# Nanobody substitutions against an OmpR/PhoB-type domain-containing protein

The site on this OmpR/PhoB-type domain-containing protein from Sphingomonadales poses a mixed chemical problem. Its loops present proline, leucine and tyrosine side chains beside charged residues and exposed backbone, so a binder must cover nonpolar surface while satisfying nearby polar groups.

Target sequence: MAQKILSEIEIPLLDQAVAQRGYALVLGRPCAAPDRGVAAILRAWRPGMRIRSTHVPEIAVAGCAAWLTAALDAGAADAVSYPVNPYELAARLDVRVRSHMPGDTRIGDLRIDRVRRTIARAGIPIPLVPREFALLLYLAERHGEFVSRRELLEQVWGLRFDPGTNVVAVHISKLRAKIDRGFAAPMIRGVKGLGYRLDAA

Starting nanobody: QVKLEESGGGLVQAGGSLRLSCAASGRTSSILVTGWFRQTPGKERELVAAINFLDGSIHYADSVKGRFTISRDNAKSTVYLQMNSLKPEDTAVYYCAAQTFSGRRAYWGPGTQVTVSS

Co-folded model of the target and the binder:
């Protein structure tokens, strides 16, 4: 599945430039919590705007070179100005996506290595079975958001229907026993009707 | 909301010159940058030159630096590409495109053929 670049503006040739690097360009309005497949956001920027960095890098396209410093100070992960070289911009996007890669994700004292599929809490390695790791990673990618039981069944277990089983609750319980028990603050919260959420401790 | 139309293309011998024009109509005051692009058959479209209307900055592709000059006439909403010392490898369909700062779209002209004979 190709990762997406969500762009607020259409820049000539950018779609083919990012495609050469394995991305799909999608035009749309950036939001605070972009869809799972979005790897970076490209935004038109003017002085006075704030960049709301959430889970992915945001790159500013400034109207002129004089605005670049202000865009970076406002929180942009990178900035370019018109005239835009679309292949340079695609390279900058790729660099920022790679440097934001989830291979060393931190949420509070929890560290997740996506490449090695390992985790640690407060520097203590915690062994997880593959399903427990997949569950934790999915919650971590949506840090601070409730994820419903139905969504977890579909996305972590690959089930398109609700079998009525306790499999999600059982795995949450196993995960809590490993990452919450024995640590200062629990990180996994469950709320009936809303699902589960990973919080920074 | 912005319409672009190129003119000035044609056949020219190597070493010759052509001047392309990109006339804009519609909401032309919203244009931030206008650029020239070209495409040869079987190849991807490439940026040739561009001019930023806000600060006047100009970009040229390495292959045309020193030979091509981009300029504008704000009163006529027209951007020019003066192409000197033309080479057969400059043969292409030339397109102008405009980007507005607040708009979500780039606007393209239909293109004009430039053919440089050896």
């Amino acid at each position: 599945m190709a990762q997406k670049i969500l762009s607020e503006i259409e820049i000539p040739l950018l779609d083919q430039a990012v495609a050469q690097r394995g991305y799909a360009l999608v035009l749309g309005r950036p939001c605070a919590a972009p869809d799972r497949g979005v790897a970076a956001i490209l935004r038109a920027w003017r002085p006075g705007m704030r960049i709301r960095s959430t889970h992915v890098p945001e790159i500013a396209v400034a109207g002129c070179a004089a605005w670049l410093t202000a865009a970076l100070d406002a929180g942009a992960a990178d900035a370019v100005s018109y005239p835009v070289n679309p292949y340079e911009l695609a390279a900058r996007l790729d660099v920022r996506v790679r440097s934001h890669m989830p291979g060393d994700t931190r949420i509070g004292d929890l560290r997740i290595d996506r490449v090695r599929r390992t985790i640690a809490r407060a520097g203590i390695p915690i062994p997880l079975v593959p399903r427990e790791f997949a569950l934790l990673l999915y919650l971590a990618e949506r840090h601070g958001e409730f994820v419903s039981r139905r969504e977890l069944l579909e996305q972590v277990w690959g089930l398109r229907f609700d079998p009525g089983t306790n499999v999600v609750a059982v795995h949450i319980s196993k995960l809590r026993a490993k990452i919450d028990r024995g640590f200062a603050a629990p990180m996994i919260r469950g709320v009936k009707g809303l699902g589960y959420r990973l919080d920074a401790a | 909301q912005v319409k672009l139309e190129e003119s000035g293309g044609g056949l020219v011998q190597a070493g010759g010159s052509l001047r392309l024009s990109c006339a804009a109509s519609g909401r032309t005051s919203s244009i931030l940058v206008t650029g020239w692009f070209r495409q040869t058959p079987g190849k991807e479209r490439e940026l040739v030159a561009a001019i930023n209307f806000l600060d006047g900055s100009i970009h040229y592709a390495d292959s045309v630096k020193g030979r091509f000059t981009i300029s504008r006439d704000n009163a006529k909403s027209t951007v020019y590409l003066q192409m000197n010392s033309l080479k057969p490898e400059d043969t292409a369909v030339y397109y102008c495109a405009a980007q507005t700062f607040s708009g979500r779209r780039a606007y393209w002209g239909p293109g004009t053929q430039v053919t440089v004979s050896s």

Structures and outcomes alike are computed predictions, not assay measurements. Numbering is sequential along each chain and follows no antibody scheme. Each variant is compared with the parent sequence, the best design at that point.

## V33F+Q99V

According to the prediction, this variant binds about as well as the parent sequence, which is retained. In CDR1, Phe33 keeps valine's contact with target Tyr82 but loses target Pro83. In CDR3, Val99 still touches target Tyr82 but gives up glutamine's hydrogen bond to the target Glu10 backbone. These losses may be cheap, or the substitutions may offset each other.

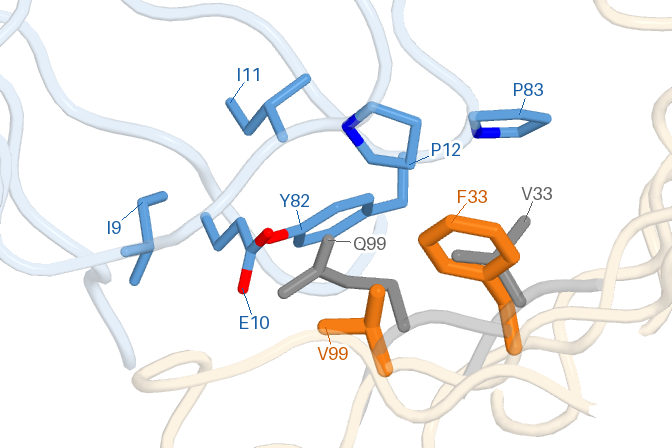
V33F and Q99V near target Glu10, Tyr82 and Pro83, with old side chains gray, new ones orange and target residues blue. Dashes in these pictures mark polar contacts in a single prediction; some don't hold up in repeat predictions, and the text doesn't count them.

## N52F+D55Y+Q99V

This variant is predicted to be strongly affinity-lowering and is discarded. In the parent's CDR2, Asn52 hydrogen-bonds to the backbone of target Gly63 and Tyr82, while Asp55 rests against target Cys64. The variant has no reliable bound arrangement. Phenylalanine cannot make asparagine's side-chain bonds, a plausible cost, although bulky Tyr55 and nonpolar Val99 may contribute.

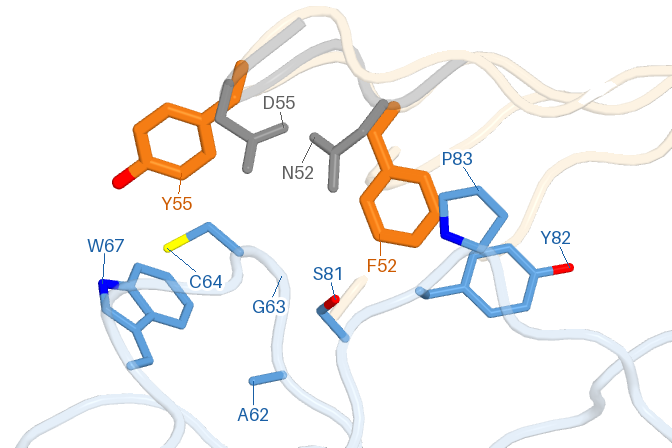
N52F and D55Y beside target Gly63, Cys64 and Tyr82.

## N52Q+F101Y+G103P

The computed annotation here is strongly affinity-reducing, and the parent stays. Gln52 lengthens the amide that reaches the target backbone. In CDR3, Tyr101 adds a hydroxyl to a ring that contacts target Trp45, Trp67 and Tyr82, and Pro103 stiffens a position grazing target Ile9. The modelled complex is too uncertain to show which matters.

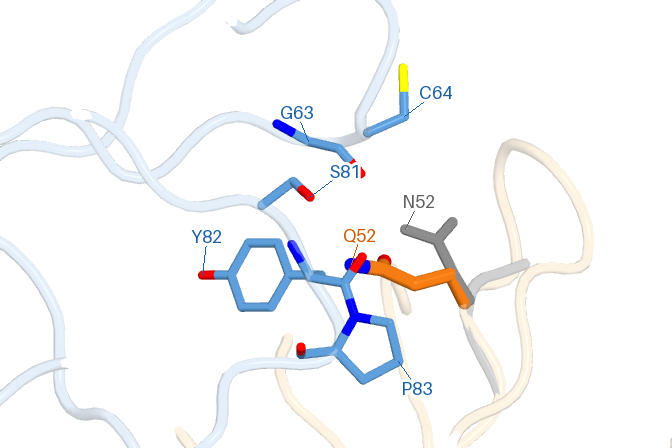
N52Q, laid onto the earlier design's pose, near target Gly63 and Tyr82.

## V33I+D55N

This pair loses by a wide margin in predicted binding and is dropped. Ile33 enlarges the valine lying against target Tyr82 and Pro83, and Asn55 removes a charge beside target Cys64. Both changes are conservative, and without a dependable pose the contacts do not explain so large a loss.

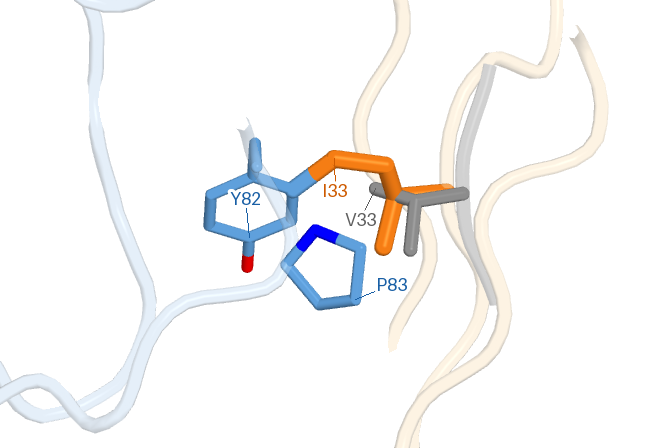
V33I next to target Tyr82 and Pro83.

## L32I+V33L

The prediction has this variant binding far worse than the parent sequence. In the parent's CDR1, Leu32 touches target Gly63 and Tyr82, and Val33 touches target Tyr82 and Pro83. The variant cannot be placed with confidence. Both residues remain aliphatic, which suggests a problem of shape.

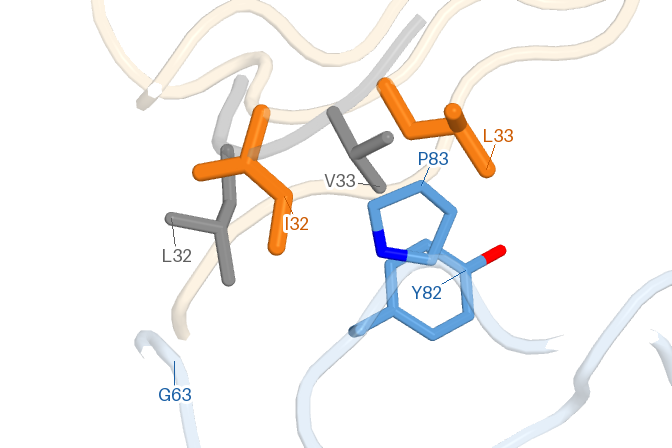
L32I and V33L near target Gly63, Tyr82 and Pro83.

## N52L+R104H

This variant is annotated as sharply lowering predicted affinity. Leu52 is close to asparagine in size but lacks its hydrogen-bonding amide. His104 replaces a CDR3 arginine that lies near target Arg29 and pairs, backbone to backbone, with target Glu10. No trustworthy pose emerges, and the missing amide is a reasonable but unproven cause.

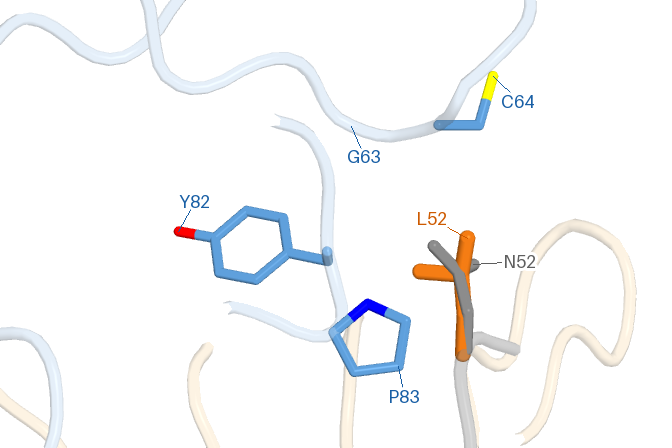
N52L, superimposed on the earlier design's pose, near target Gly63 and Tyr82.

## V33E

The computed annotation for V33E is strongly affinity-reducing. A carboxylate replaces the valine that meets the rings of target Tyr82 and Pro83, and the binding mode becomes uncertain. Since phenylalanine is tolerated here alongside Q99V, the likely cost is stripping water from a charge against a largely nonpolar surface.

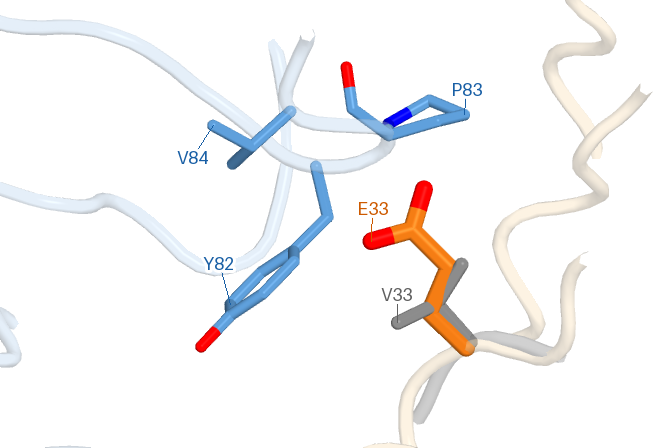
V33E, laid onto the earlier design's pose, beside target Tyr82, Pro83 and Val84.

## L32Y+N52R+R104S

This combination loses heavily in modelled binding, so the starting design remains the parent. Tyr32 brings a ring toward target Tyr82, Arg52 puts a long cation where asparagine bonds to the target backbone, and Ser104 removes a charge near target Arg29. The new contacts cannot be assigned reliably, but the result fits a need for Asn52.

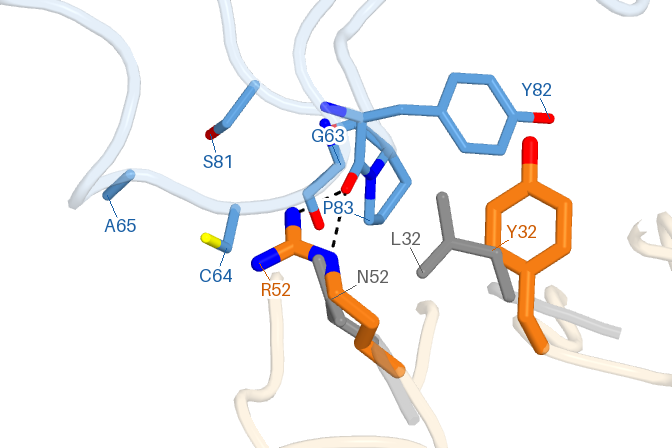
L32Y and N52R near target Gly63, Cys64 and Tyr82.

## Q99N

According to the prediction, Q99N binds far better than the parent sequence and replaces it. Asn99, one methylene shorter than glutamine, keeps the hydrogen bond to the target Glu10 backbone and the packing against target Tyr82, and adds a hydrogen bond to that tyrosine. The shorter amide appears to bridge two target segments, whereas glutamine bonds to one and valine to neither. Other contacts shift too: binder His59 gains target Asn85, while binder Leu32 and Asn52 lose their packing against target Tyr82.

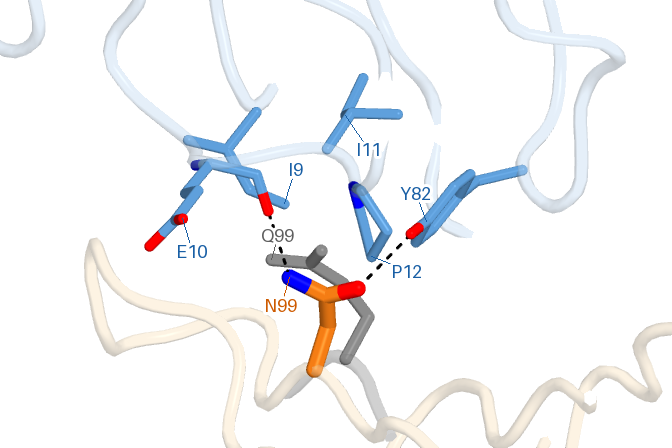
Q99N among target Ile9, Glu10 and Tyr82.

## A50N

A50N is predicted to be strongly affinity-lowering and is not kept. Both alanine and asparagine at this CDR2 position contact target Pro83, but binder His59 now loses target Asn85. The larger, polar side chain gains no hydrogen bond to the target and probably fits poorly against the proline ring.

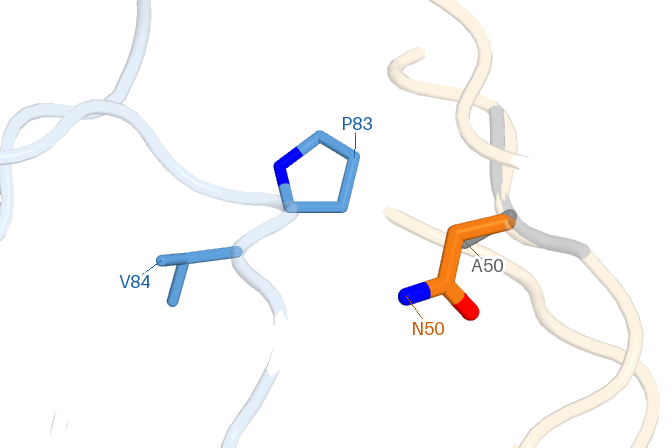
A50N beside target Pro83 and Val84.

## L32Y+S57N+S102D

The computed annotation is affinity-enhancing, and all three substitutions join Q99N in the parent. Leu32 only grazes target Gly63 and Tyr82, whereas Tyr32 packs against the latter. Position 57 in CDR2 stays marginal, and position 102 in CDR3 goes from brushing target Arg46 to no stable contact. Elsewhere, binder Arg45 regains target Leu13, while binder Phe101 loses target Ala44 and Trp45. Aromatic packing by Tyr32 is a plausible contributor, but no variant isolates it.

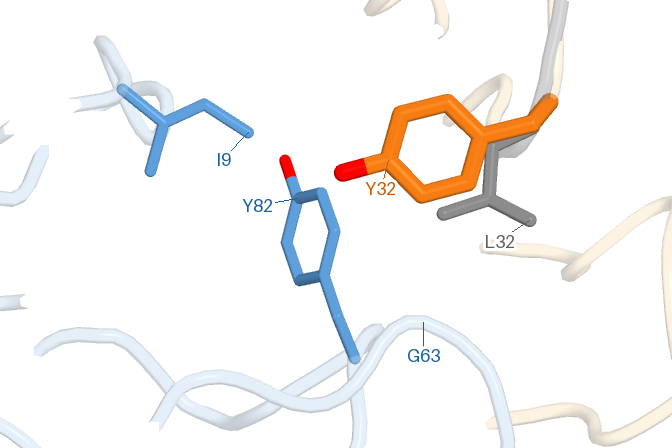
L32Y near target Ile9, Gly63 and Tyr82.

## H59Y+R104L

This pair wins on predicted binding and is carried forward. In CDR2, Tyr59 keeps histidine's contacts with target Pro83 and Asn85 and adds a hydrogen bond to the latter. Leu104 preserves the backbone pairing with target Glu10 and packs against target Arg29, where arginine places like charges close together. The added bond, relief of repulsion or both could account for the gain.

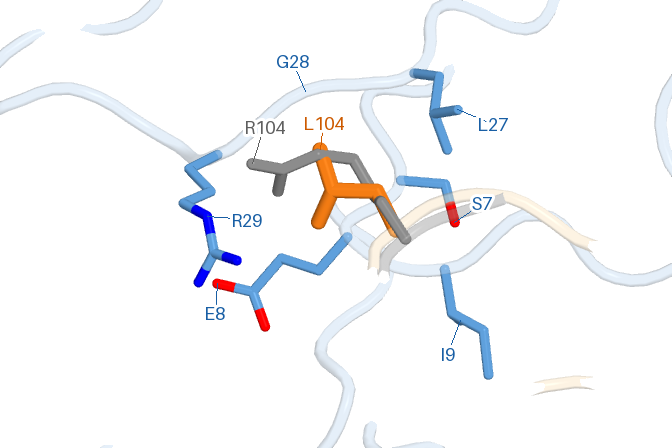
R104L beside target Glu8, Gly28 and Arg29.

## Y59T

The prediction has Y59T binding worse than the parent sequence, so Tyr59 stays. Threonine still touches target Pro83 and forms a hydrogen bond to its backbone, but loses both packing and bonding to target Asn85. Tyrosine's longer reach seems to be worth more than the replacement bond.

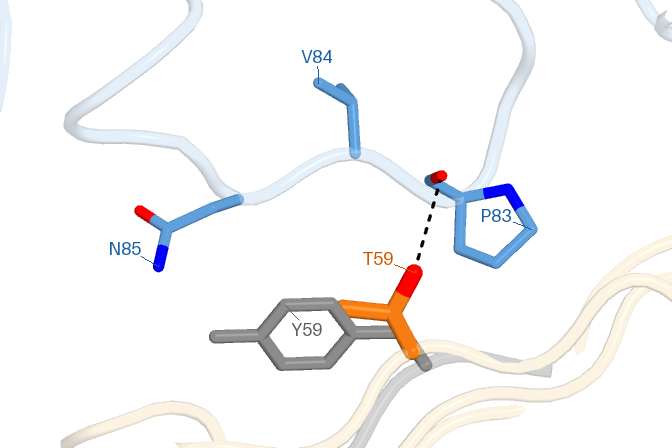
Y59T near target Pro83, Val84 and Asn85.

## N52D+D55S+D102S

This variant is annotated as greatly lowering predicted affinity and is rejected. Asp52 keeps asparagine's shape, but its side chain cannot donate a hydrogen bond to the target backbone. Ser55 shortens a residue that contacts target Cys64 and bonds to the target Ala65 backbone, while Ser102 replaces one that only skims target Arg29. With no credible pose, disruption of the CDR2 bonds remains an inference.

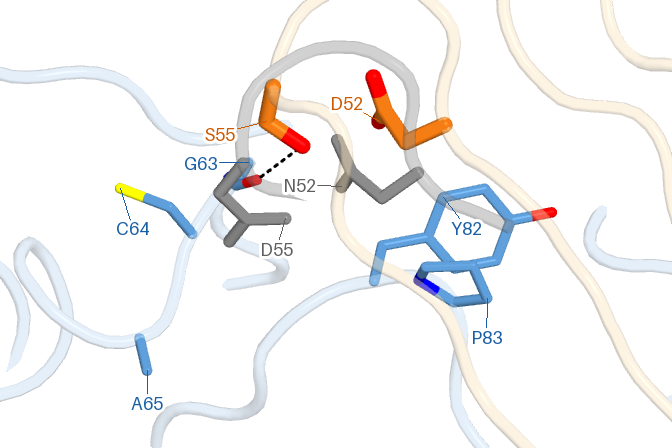
N52D and D55S near target Gly63, Cys64, Ala65 and Tyr82.

## I51L+D55E+D102L

The computed annotation is affinity-reducing, and the parent is retained. Leu51 in CDR2 loses isoleucine's faint contact with target Pro83. Glu55 keeps aspartate's interactions and adds packing against target Ala65, and the Leu102 backbone bonds to target Arg29. Binder Tyr32 loses target Gly63, but these mixed changes do not clearly explain the decline.

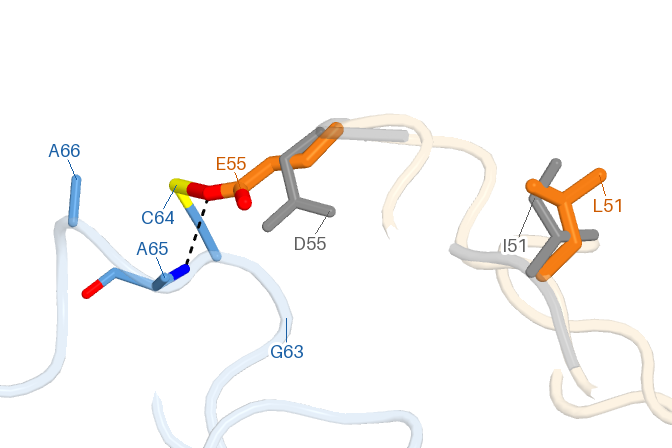
I51L and D55E with target Gly63, Cys64 and Ala65.

## L32Y+S57N+H59Y+Q99N+S102D+R104L

The best design overall carries these six substitutions. Its interface is modelled with confidence, and it is predicted to bind far better than the starting nanobody.

Final sequence: QVKLEESGGGLVQAGGSLRLSCAASGRTSSIYVTGWFRQTPGKERELVAAINFLDGNIYYADSVKGRFTISRDNAKSTVYLQMNSLKPEDTAVYYCAANTFDGLRAYWGPGTQVTVSS

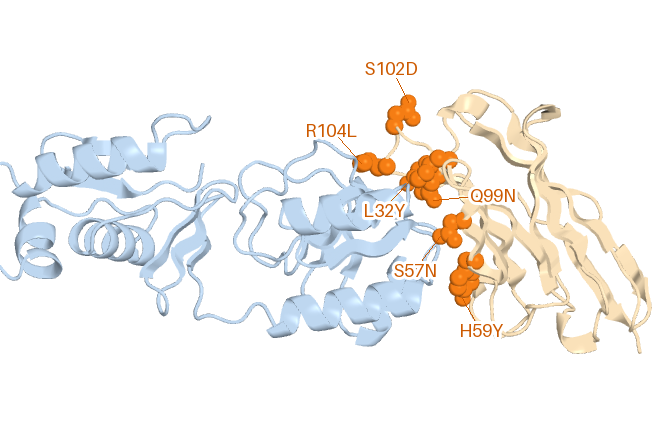
The final complex, with the target pale blue, the binder pale orange and side chains that differ from the start as orange spheres.

The predictions favor a binder that surrounds target Tyr82 and Pro83 and bonds to the neighboring backbone. Short amides suit the polar anchors. Asn99, the only individually demonstrated gain, links target Glu10 and Tyr82, and Asn52 bonds to the backbone of target Gly63 and Tyr82. Asp55 adds a bond to the target Ala65 backbone.

Around these anchors, the favored design has aromatic side chains at 32 and 59, a nonpolar one at 33, a small one at 50 and an uncharged one at 104, beside target Arg29. Framework Phe37 and Trp108 and CDR3 Ala106 cover target Pro12, and framework Glu44 and Arg45 bond to target Gln16, though no variant tests these positions.

The predictions disfavor glutamate at binder position 33, asparagine at 50 and threonine at 59. Every replacement of Asn52 also fares badly, although always alongside other substitutions, and even conservative pairs of changes among positions 32, 33 and 55 can carry a large predicted cost.